# Designing a minibinder against a universal stress protein

The target is a universal stress protein from Cytophagales, or possibly one domain of it.

Target sequence: MNTHKTILVPTDFCVPSLNILRLALEEITEPRVNVVLLHCHTLDDSITERLFYSPARIIQDLMTDDFDEALSILRNRFENQIGELQIKLFHGHVQSVFDTLLDTLKIDAIYFSKSYRQHLSKRAFSATPYIVNGVIPYYELDLARRETSFERIKLENLFLN

Starting binder, 63 residues in three helices: MSEKHWRVYRALFEEALKSDNPEIAFGKVHDFLVHLYADGVISKEEFKRLFREADEESRRKAQ

Structure prediction before any mutation:
């Protein structure tokens, strides 16, 4: 009971991406899982930025009040199903580095959506190529079944189901 | 650092030594070192040492 499967879900730090995590939690049969939200980020070409690397600062700069609130609501709704939840960054654009990161994090399964239209910031990139070319089992979720556009999804509509 | 981590690090470093664009290739080495440090695989002292070693090699090849 204390050893939990760990799932990975990509995020762009926009509230609609949390529908991927919500649908994954609704589909899984395990009573409790650990969650890693993964964001793919290109580090500045500055040697100083890499040498003084701070993932917490990068995550803080990407975090919005809306995303933080939506994540809190989701964690409360699935309180009994979510063990640990972490936000992690992937850097480097290299498949072997991606595979090694997921192995180190002990990721058991990946849930993602090809139909979700990501809002990628200047330094963001898609995890999809690395997921589909990687070694971890992945499951594609169909967000297109929702009747509302992701551009119009509001916090309350995200969690009405 | 585990044997798996060392294999990936060596592979990235060797590819960077062969590269026609050492700044980009050693940038990938640095990005991997960032992960190793962030994940607690290497200490801060090890991170700084390996980072500077890769940076010195990158600058040497760019001459």
């Amino acid at each position: 009971m204390n050893t939990h499967k760990t799932i990975l879900v990509p995020t762009d730090f926009c509230v609609p991406s949390l529908n991927i995590l919500r649908l994954a939690l609704e589909e899984i049969t395990e009573p409790r899982v650990n969650v890693v939200l993964l964001h793919c980020h290109t580090l500045d070409d500055s040697i100083t930025e890499r040498l003084f690397y701070s993932p917490a600062r990068i995550i803080q700069d990407l975090m919005t009040d809306d995303f933080d609130e939506a994540l809190s609501i989701l964690r409360n709704r699935f309180e009994n199903q979510i063990g640990e939840l972490q936000i992690k960054l992937f850097h480097g654009h290299v498949q072997s580095v991606f595979d090694t990161l997921l192995d180190t994090l002990k990721i058991d399964a990946i849930y993602f959506s090809k139909s979700y239209r990501q809002h990628l910031s200047k330094r963001a990139f898609s995890a999809t190529p690395y997921i589909v070319n990687g070694v971890i089992p992945y499951y594609e979720l169909d967000l297109a079944r929702r009747e509302t556009s992701f551009e119009r999804i509001k916090l309350e509509n995200l969690f009405l189901n | 650092m585990s044997e798996k981590h060392w294999r990936v690090y060596r592979a990235l470093f060797e590819e960077a030594l062969k590269s026609d664009n050492p700044e980009i290739a050693f940038g990938k080495v640095h990005d991997f070192l960032v992960h190793l440090y962030a994940d607690g695989v290497i200490s801060k002292e090890e991170f700084k040492r390996l980072f500077r070693e890769a940076d010195e090699e990158s600058r040497r090849k760019a001459q």

The site included one stretch of the target from L43 to P55, containing R50, L51 and Y53, and another from K88 to L105, running through the H91 loop into a helix. All structures and binding effects here were inferred by computation, not observed in experiments. Each step mutated the best design so far and was compared with it.

## The binder's first helix and a loop

The first step was K4F, replacing a lysine that formed a salt bridge with target D103. Predicted binding was reduced. The ring lay against target T100 and D103, probably a poor exchange for a charge pair.

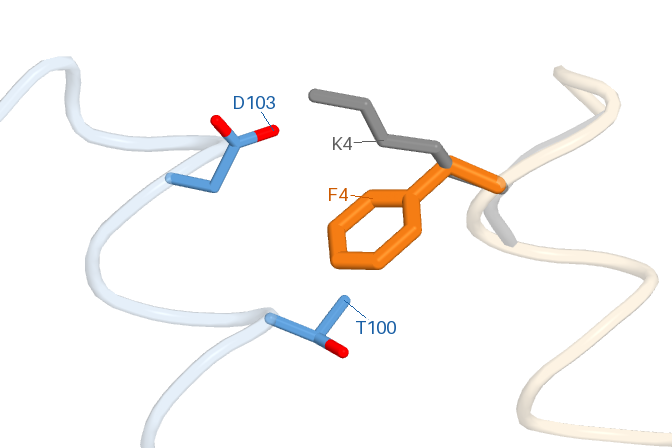
K4F near target T100 and D103, with the old side chain gray, the new one orange and target residues blue. Dashes in these pictures mark polar contacts in a single prediction; the description keeps to bonds found in a majority of the models.

V41F changed a loop valine that only grazed target T104. The variant ranked far lower, and no reliable binding arrangement emerged. The loop may not accommodate so large a ring.

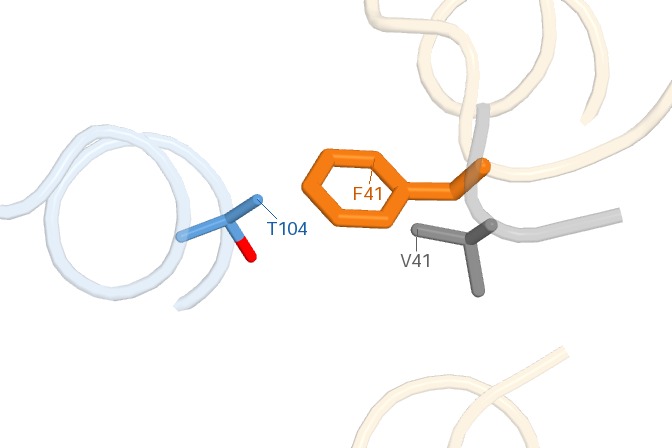
V41F beside target T104.

## Around target R50 and H91

In D31M+F51W, the helix 2 aspartate had paired with target R50 and touched H91 and G92, while the helix 3 phenylalanine had rested on target I47, R50 and L51. Predicted binding fell sharply, leaving the binder's placement uncertain. Lost charge, added bulk or both could be responsible.

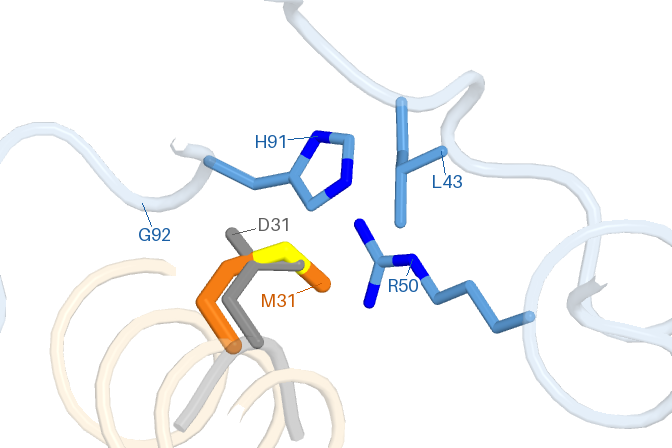
D31M with target L43, R50, H91 and G92.

Next came H35L+D55I. The helix 2 histidine had touched target F90, H91 and L101 and hydrogen-bonded to the H91 backbone; the helix 3 aspartate had skimmed target I47. The pair ranked lower. I55 packed against target I47, but L35 kept only target F90 and H91, losses that may have outweighed the gain.

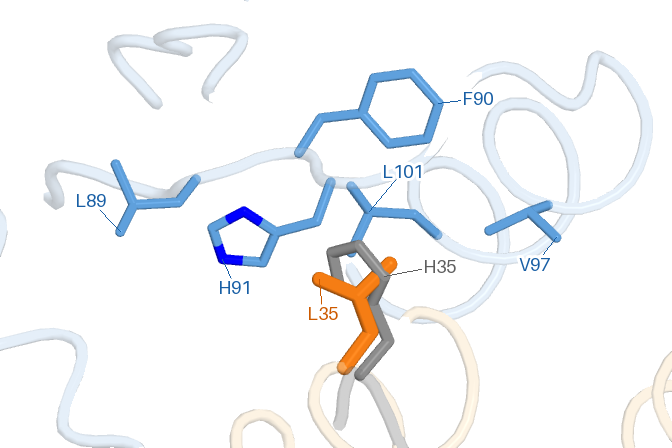
H35L among target F90, H91, V97 and L101.

F51M alone replaced the ring lying on target I47, R50 and L51. Predicted binding improved, making this the best design so far. Methionine kept those partners, while binder F47 reached target R50 and binder D55 reached target I47. A flexible side chain perhaps let helix 3 settle closer.

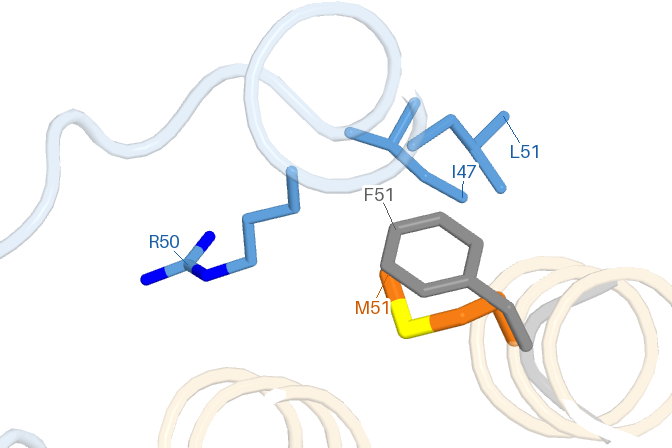
F51M against target I47, R50 and L51.

H30I+K48Y altered a helix 2 histidine resting on target R50 and a helix 3 lysine at the fringe of target L51. This was expected to reduce affinity. Both replacements packed on those same partners, but binder F47 lost target R50, hinting that the neighboring fit was disturbed.

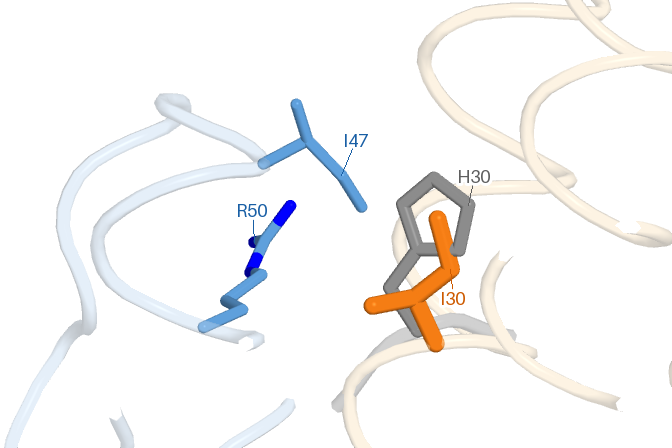
H30I near target I47 and R50.

## Across the first and second helices

In V8K+H30G, the helix 1 valine had lightly touched target S96, V97 and T100, and the histidine had lain against target R50. The design ranked lower. K8 hydrogen-bonded to target S96, but G30 hardly reached R50, and binder L12, V34 and A38 lost contacts. Glycine may also have loosened the helix.

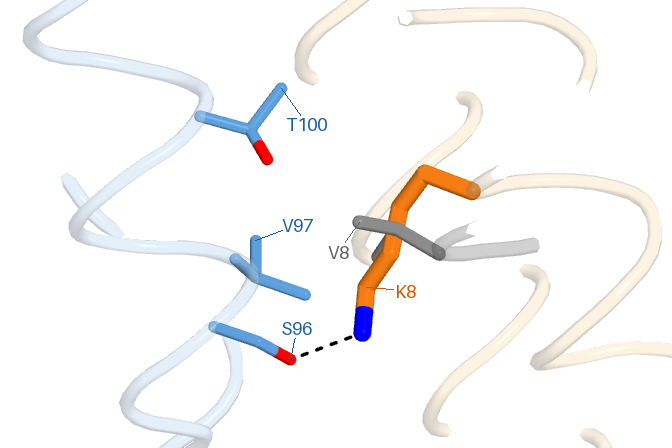
V8K beside target S96, V97 and T100.

H5L+K28F replaced a helix 1 histidine hydrogen-bonded to target T104 and a helix 2 lysine lying on target V94. Predicted binding was greatly reduced. With no trustworthy model of the complex, this step could not implicate either mutation individually.

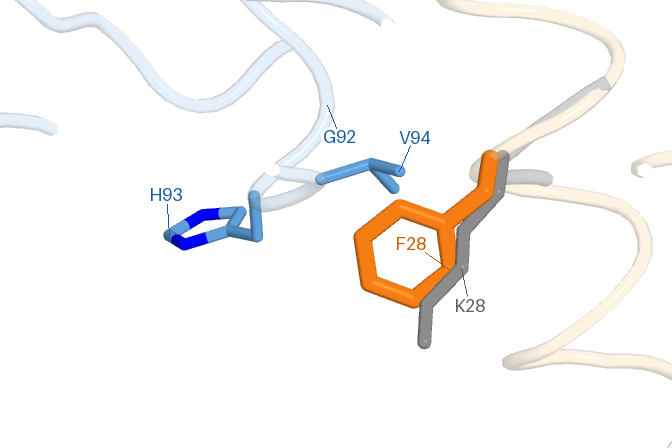
K28F near target G92, H93 and V94, with the variant superimposed on the earlier design's pose.

D31H+H35N changed both the aspartate paired with target R50 and the histidine bonded to the target H91 backbone. The result ranked much lower. H31 still touched target R50 but had no salt bridge, and N35 kept the backbone bond but lost its packing. Either loss could have mattered.

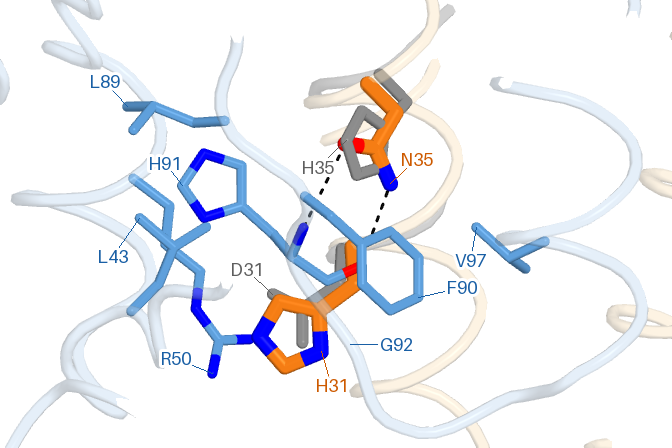
D31H+H35N with target R50, F90, H91 and G92.

With K4L+V34W, the lysine was by now only brushing target D103, while the helix 2 valine sat against target L43, R50 and Y53. A large drop in affinity was predicted, and the binder found no convincing placement. Tryptophan may have crowded the site, although K4L could have contributed.

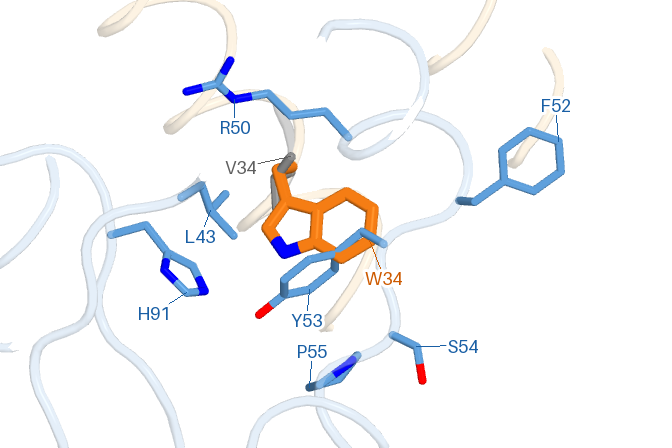
V34W near target L43, R50, Y53 and H91, with the variant superimposed on the earlier design's pose.

## Along the target helix bearing T104

H5L was then made alone, at the histidine hydrogen-bonded to target T104. It ranked far lower. Leucine made only glancing contact with target T100, suggesting that the hydrogen bond was valuable. This mutation could by itself account for the H5L+K28F result.

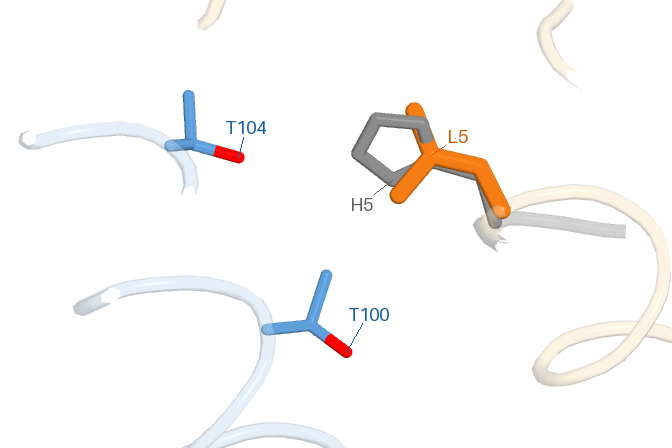
H5L beside target T100 and T104.

K28N+D39L changed the lysine on target V94 and a helix 2 aspartate touching target T104. The pair was expected to enhance affinity and became the best design so far. N28 stayed on V94, L39 spread across target L101, T104 and L105, and binder L12 gained target V97. Leucine plausibly suited this greasy patch better than a charge did, though neither mutation was tested alone.

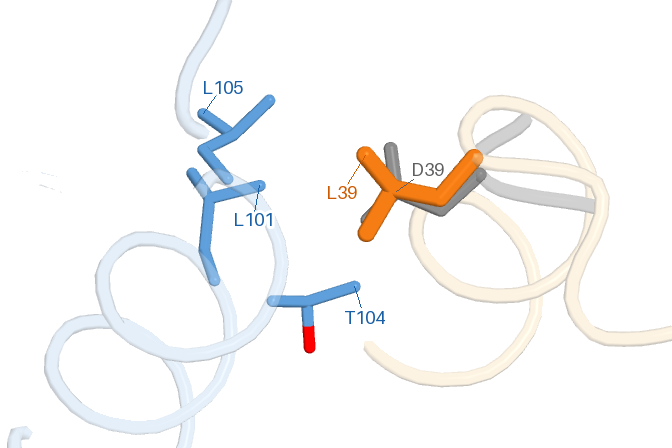
D39L against target L101, T104 and L105.

## The middle of the interface

V34A shortened the valine touching target L43, R50 and Y53. Predicted binding was essentially unchanged, so V34 stayed. Alanine retained only Y53, which binder F47 now also reached, while binder A38 and M51 lost contacts. Valine's wider reach was apparently dispensable.

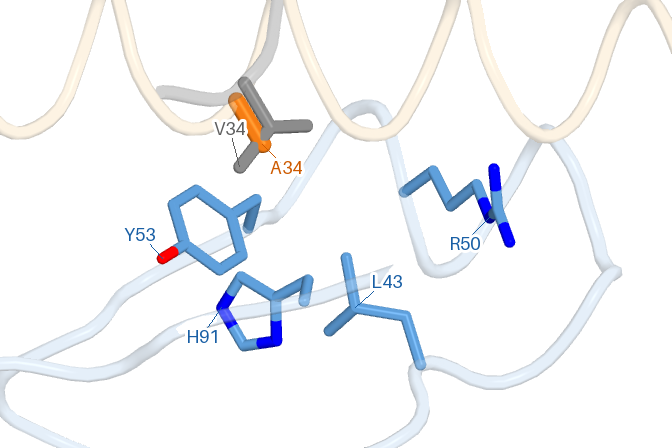
V34A with target L43, R50, Y53 and H91.

F32M+F47I replaced two binder rings, the first on target V97 and T100, the second on target R50 and L51. The variant ranked far lower. M32 kept only V97, and I47 of the binder scarcely reached either former partner. One or both rings probably supplied packing that the replacements could not.

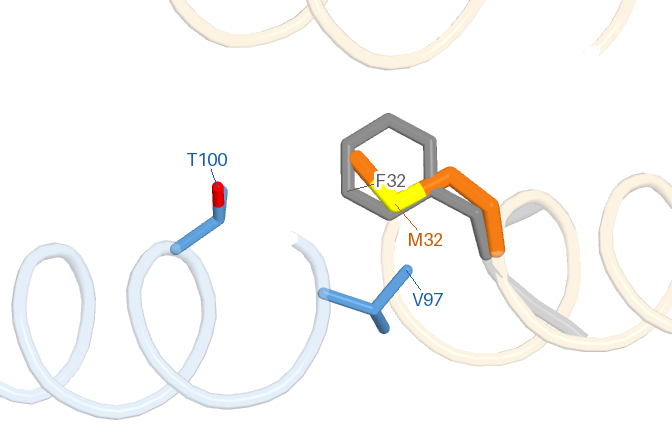
F32M beside target V97 and T100.

In V34I+H35D, the valine had contacted target L43, R50 and Y53, and the histidine target F90 and H91. Predicted binding was strongly reduced. Yet I34 added target H91, and D35 hydrogen-bonded to the target backbone at H91 and G92. These contacts do not explain the drop; burying a charge near target L101 is one possible cause.

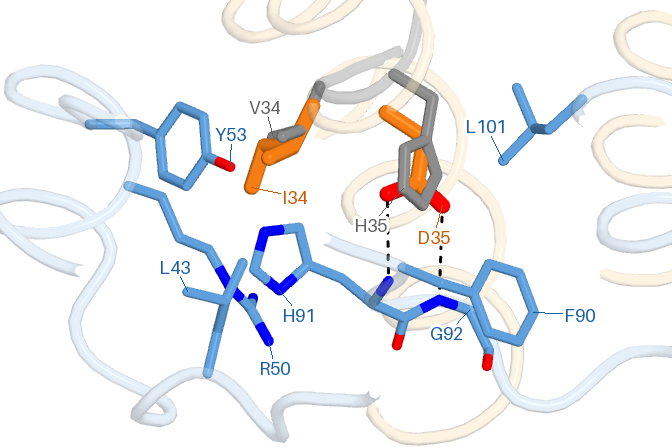
V34I+H35D among target R50, Y53, H91, G92 and L101.

F32A+V34D changed the ring on target V97 and T100 and the valine beside target L43, R50 and Y53. This ranked much lower. D34 formed a salt bridge with R50, but A32 had no lasting target contact. The result again suggested that F32 mattered, although the new charge may have carried its own cost.

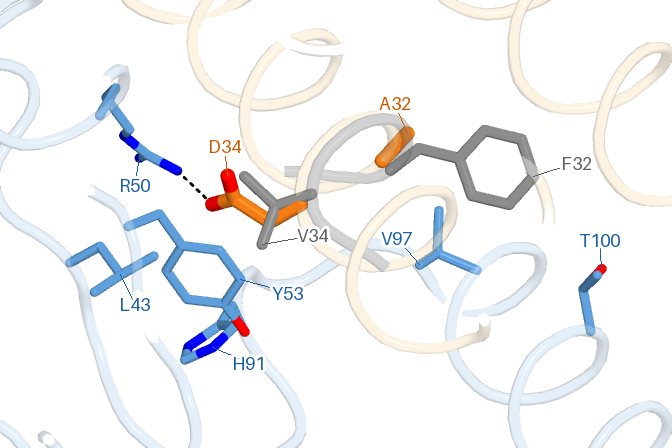
F32A+V34D with target R50, Y53, V97 and T100.

V34A+H35V combined the earlier shortening beside target L43, R50 and Y53 with a change to the histidine on target F90 and H91. Predicted binding improved, and this became the best design so far. V35 gave up the backbone hydrogen bond but packed on target H91, V97 and L101. A34 touched target Y53, as did binder Y37 and F47, and binder A38 reached target P55.

Since V34A alone was neutral, H35V probably drove the gain, at least alongside alanine. Leucine at 35 had missed target V97 and L101 in an earlier double mutant, so shape seemed to matter as well as hydrophobicity.

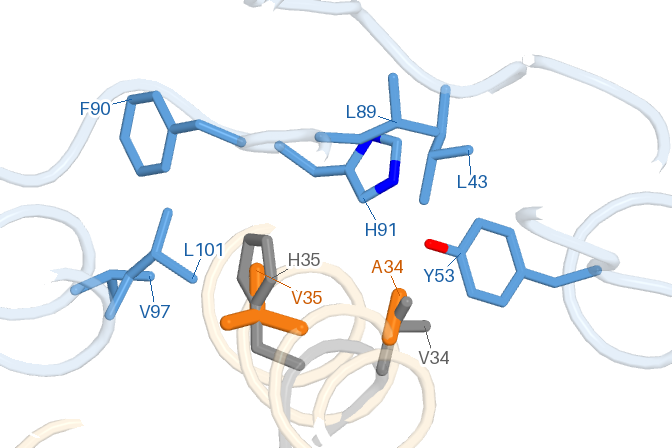
V34A+H35V among target Y53, H91, V97 and L101.

## Near target R50, L51 and Y53

H30M+A38S altered a histidine now hydrogen-bonded to target R50 and an alanine on target Y53 and P55. The ranking barely moved, and the pair was not kept. Both replacements preserved the packing, which may have mattered more than the lost hydrogen bond.

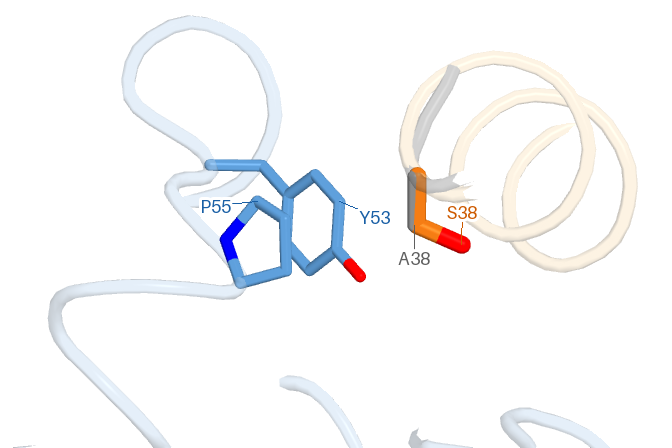
A38S beside target Y53 and P55.

R52L+K61A changed two helix 3 residues, an arginine just reaching target L51 and a lysine with no stable target contact. Predicted binding stayed about level, and neither was carried forward. L52 packed on target L51 and A61 remained uninvolved, consistent with both positions being peripheral.

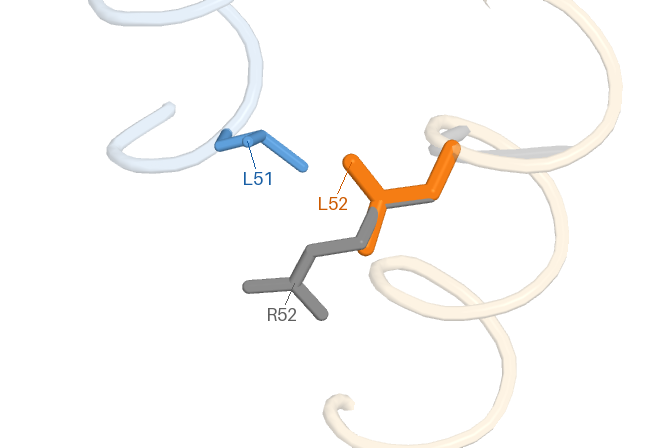
R52L next to target L51.

## What the target wants from a binder

The best design overall carried K28N, V34A, H35V, D39L and F51M. It ranked far higher than the start, with a confidently predicted interface.

Final sequence: MSEKHWRVYRALFEEALKSDNPEIAFGNVHDFLAVLYALGVISKEEFKRLMREADEESRRKAQ

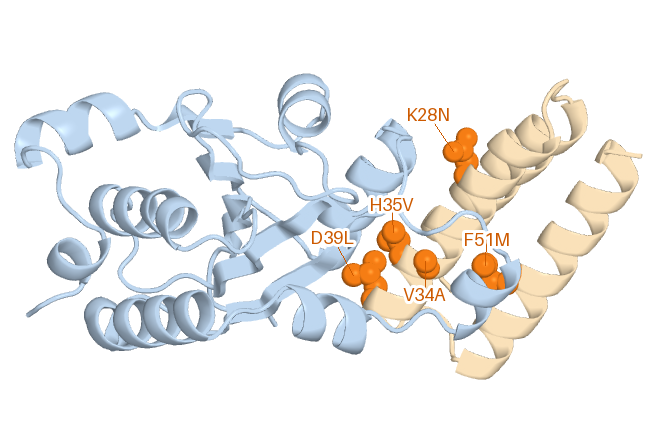
The final complex, with the target pale blue, the binder pale orange and side chains differing from the start as orange spheres.

The predictions favor a hydrophobic face on binder helix 2: F32 on target V97 and T100, compact V35 on target H91, V97 and L101, and L39 on target L101, T104 and L105. Binder position 34 can be small, with A34, Y37 and A38 meeting target Y53. On helix 3, they favor flexible M51 against target R50 and L51, with aromatic F47 on target L51 and Y53.

They also favor keeping polar partners: binder H5 for target T104, K4 for target D103 and, less certainly because it never changed alone, D31 for target R50.

The predictions argue against a large ring at binder position 41. On the weaker evidence of paired mutations, they also discourage tryptophan at 34 or 51, aspartate at 34 or 35, and smaller side chains at 32 or 47. New hydrogen bonds or salt bridges alone did not guarantee better predicted binding.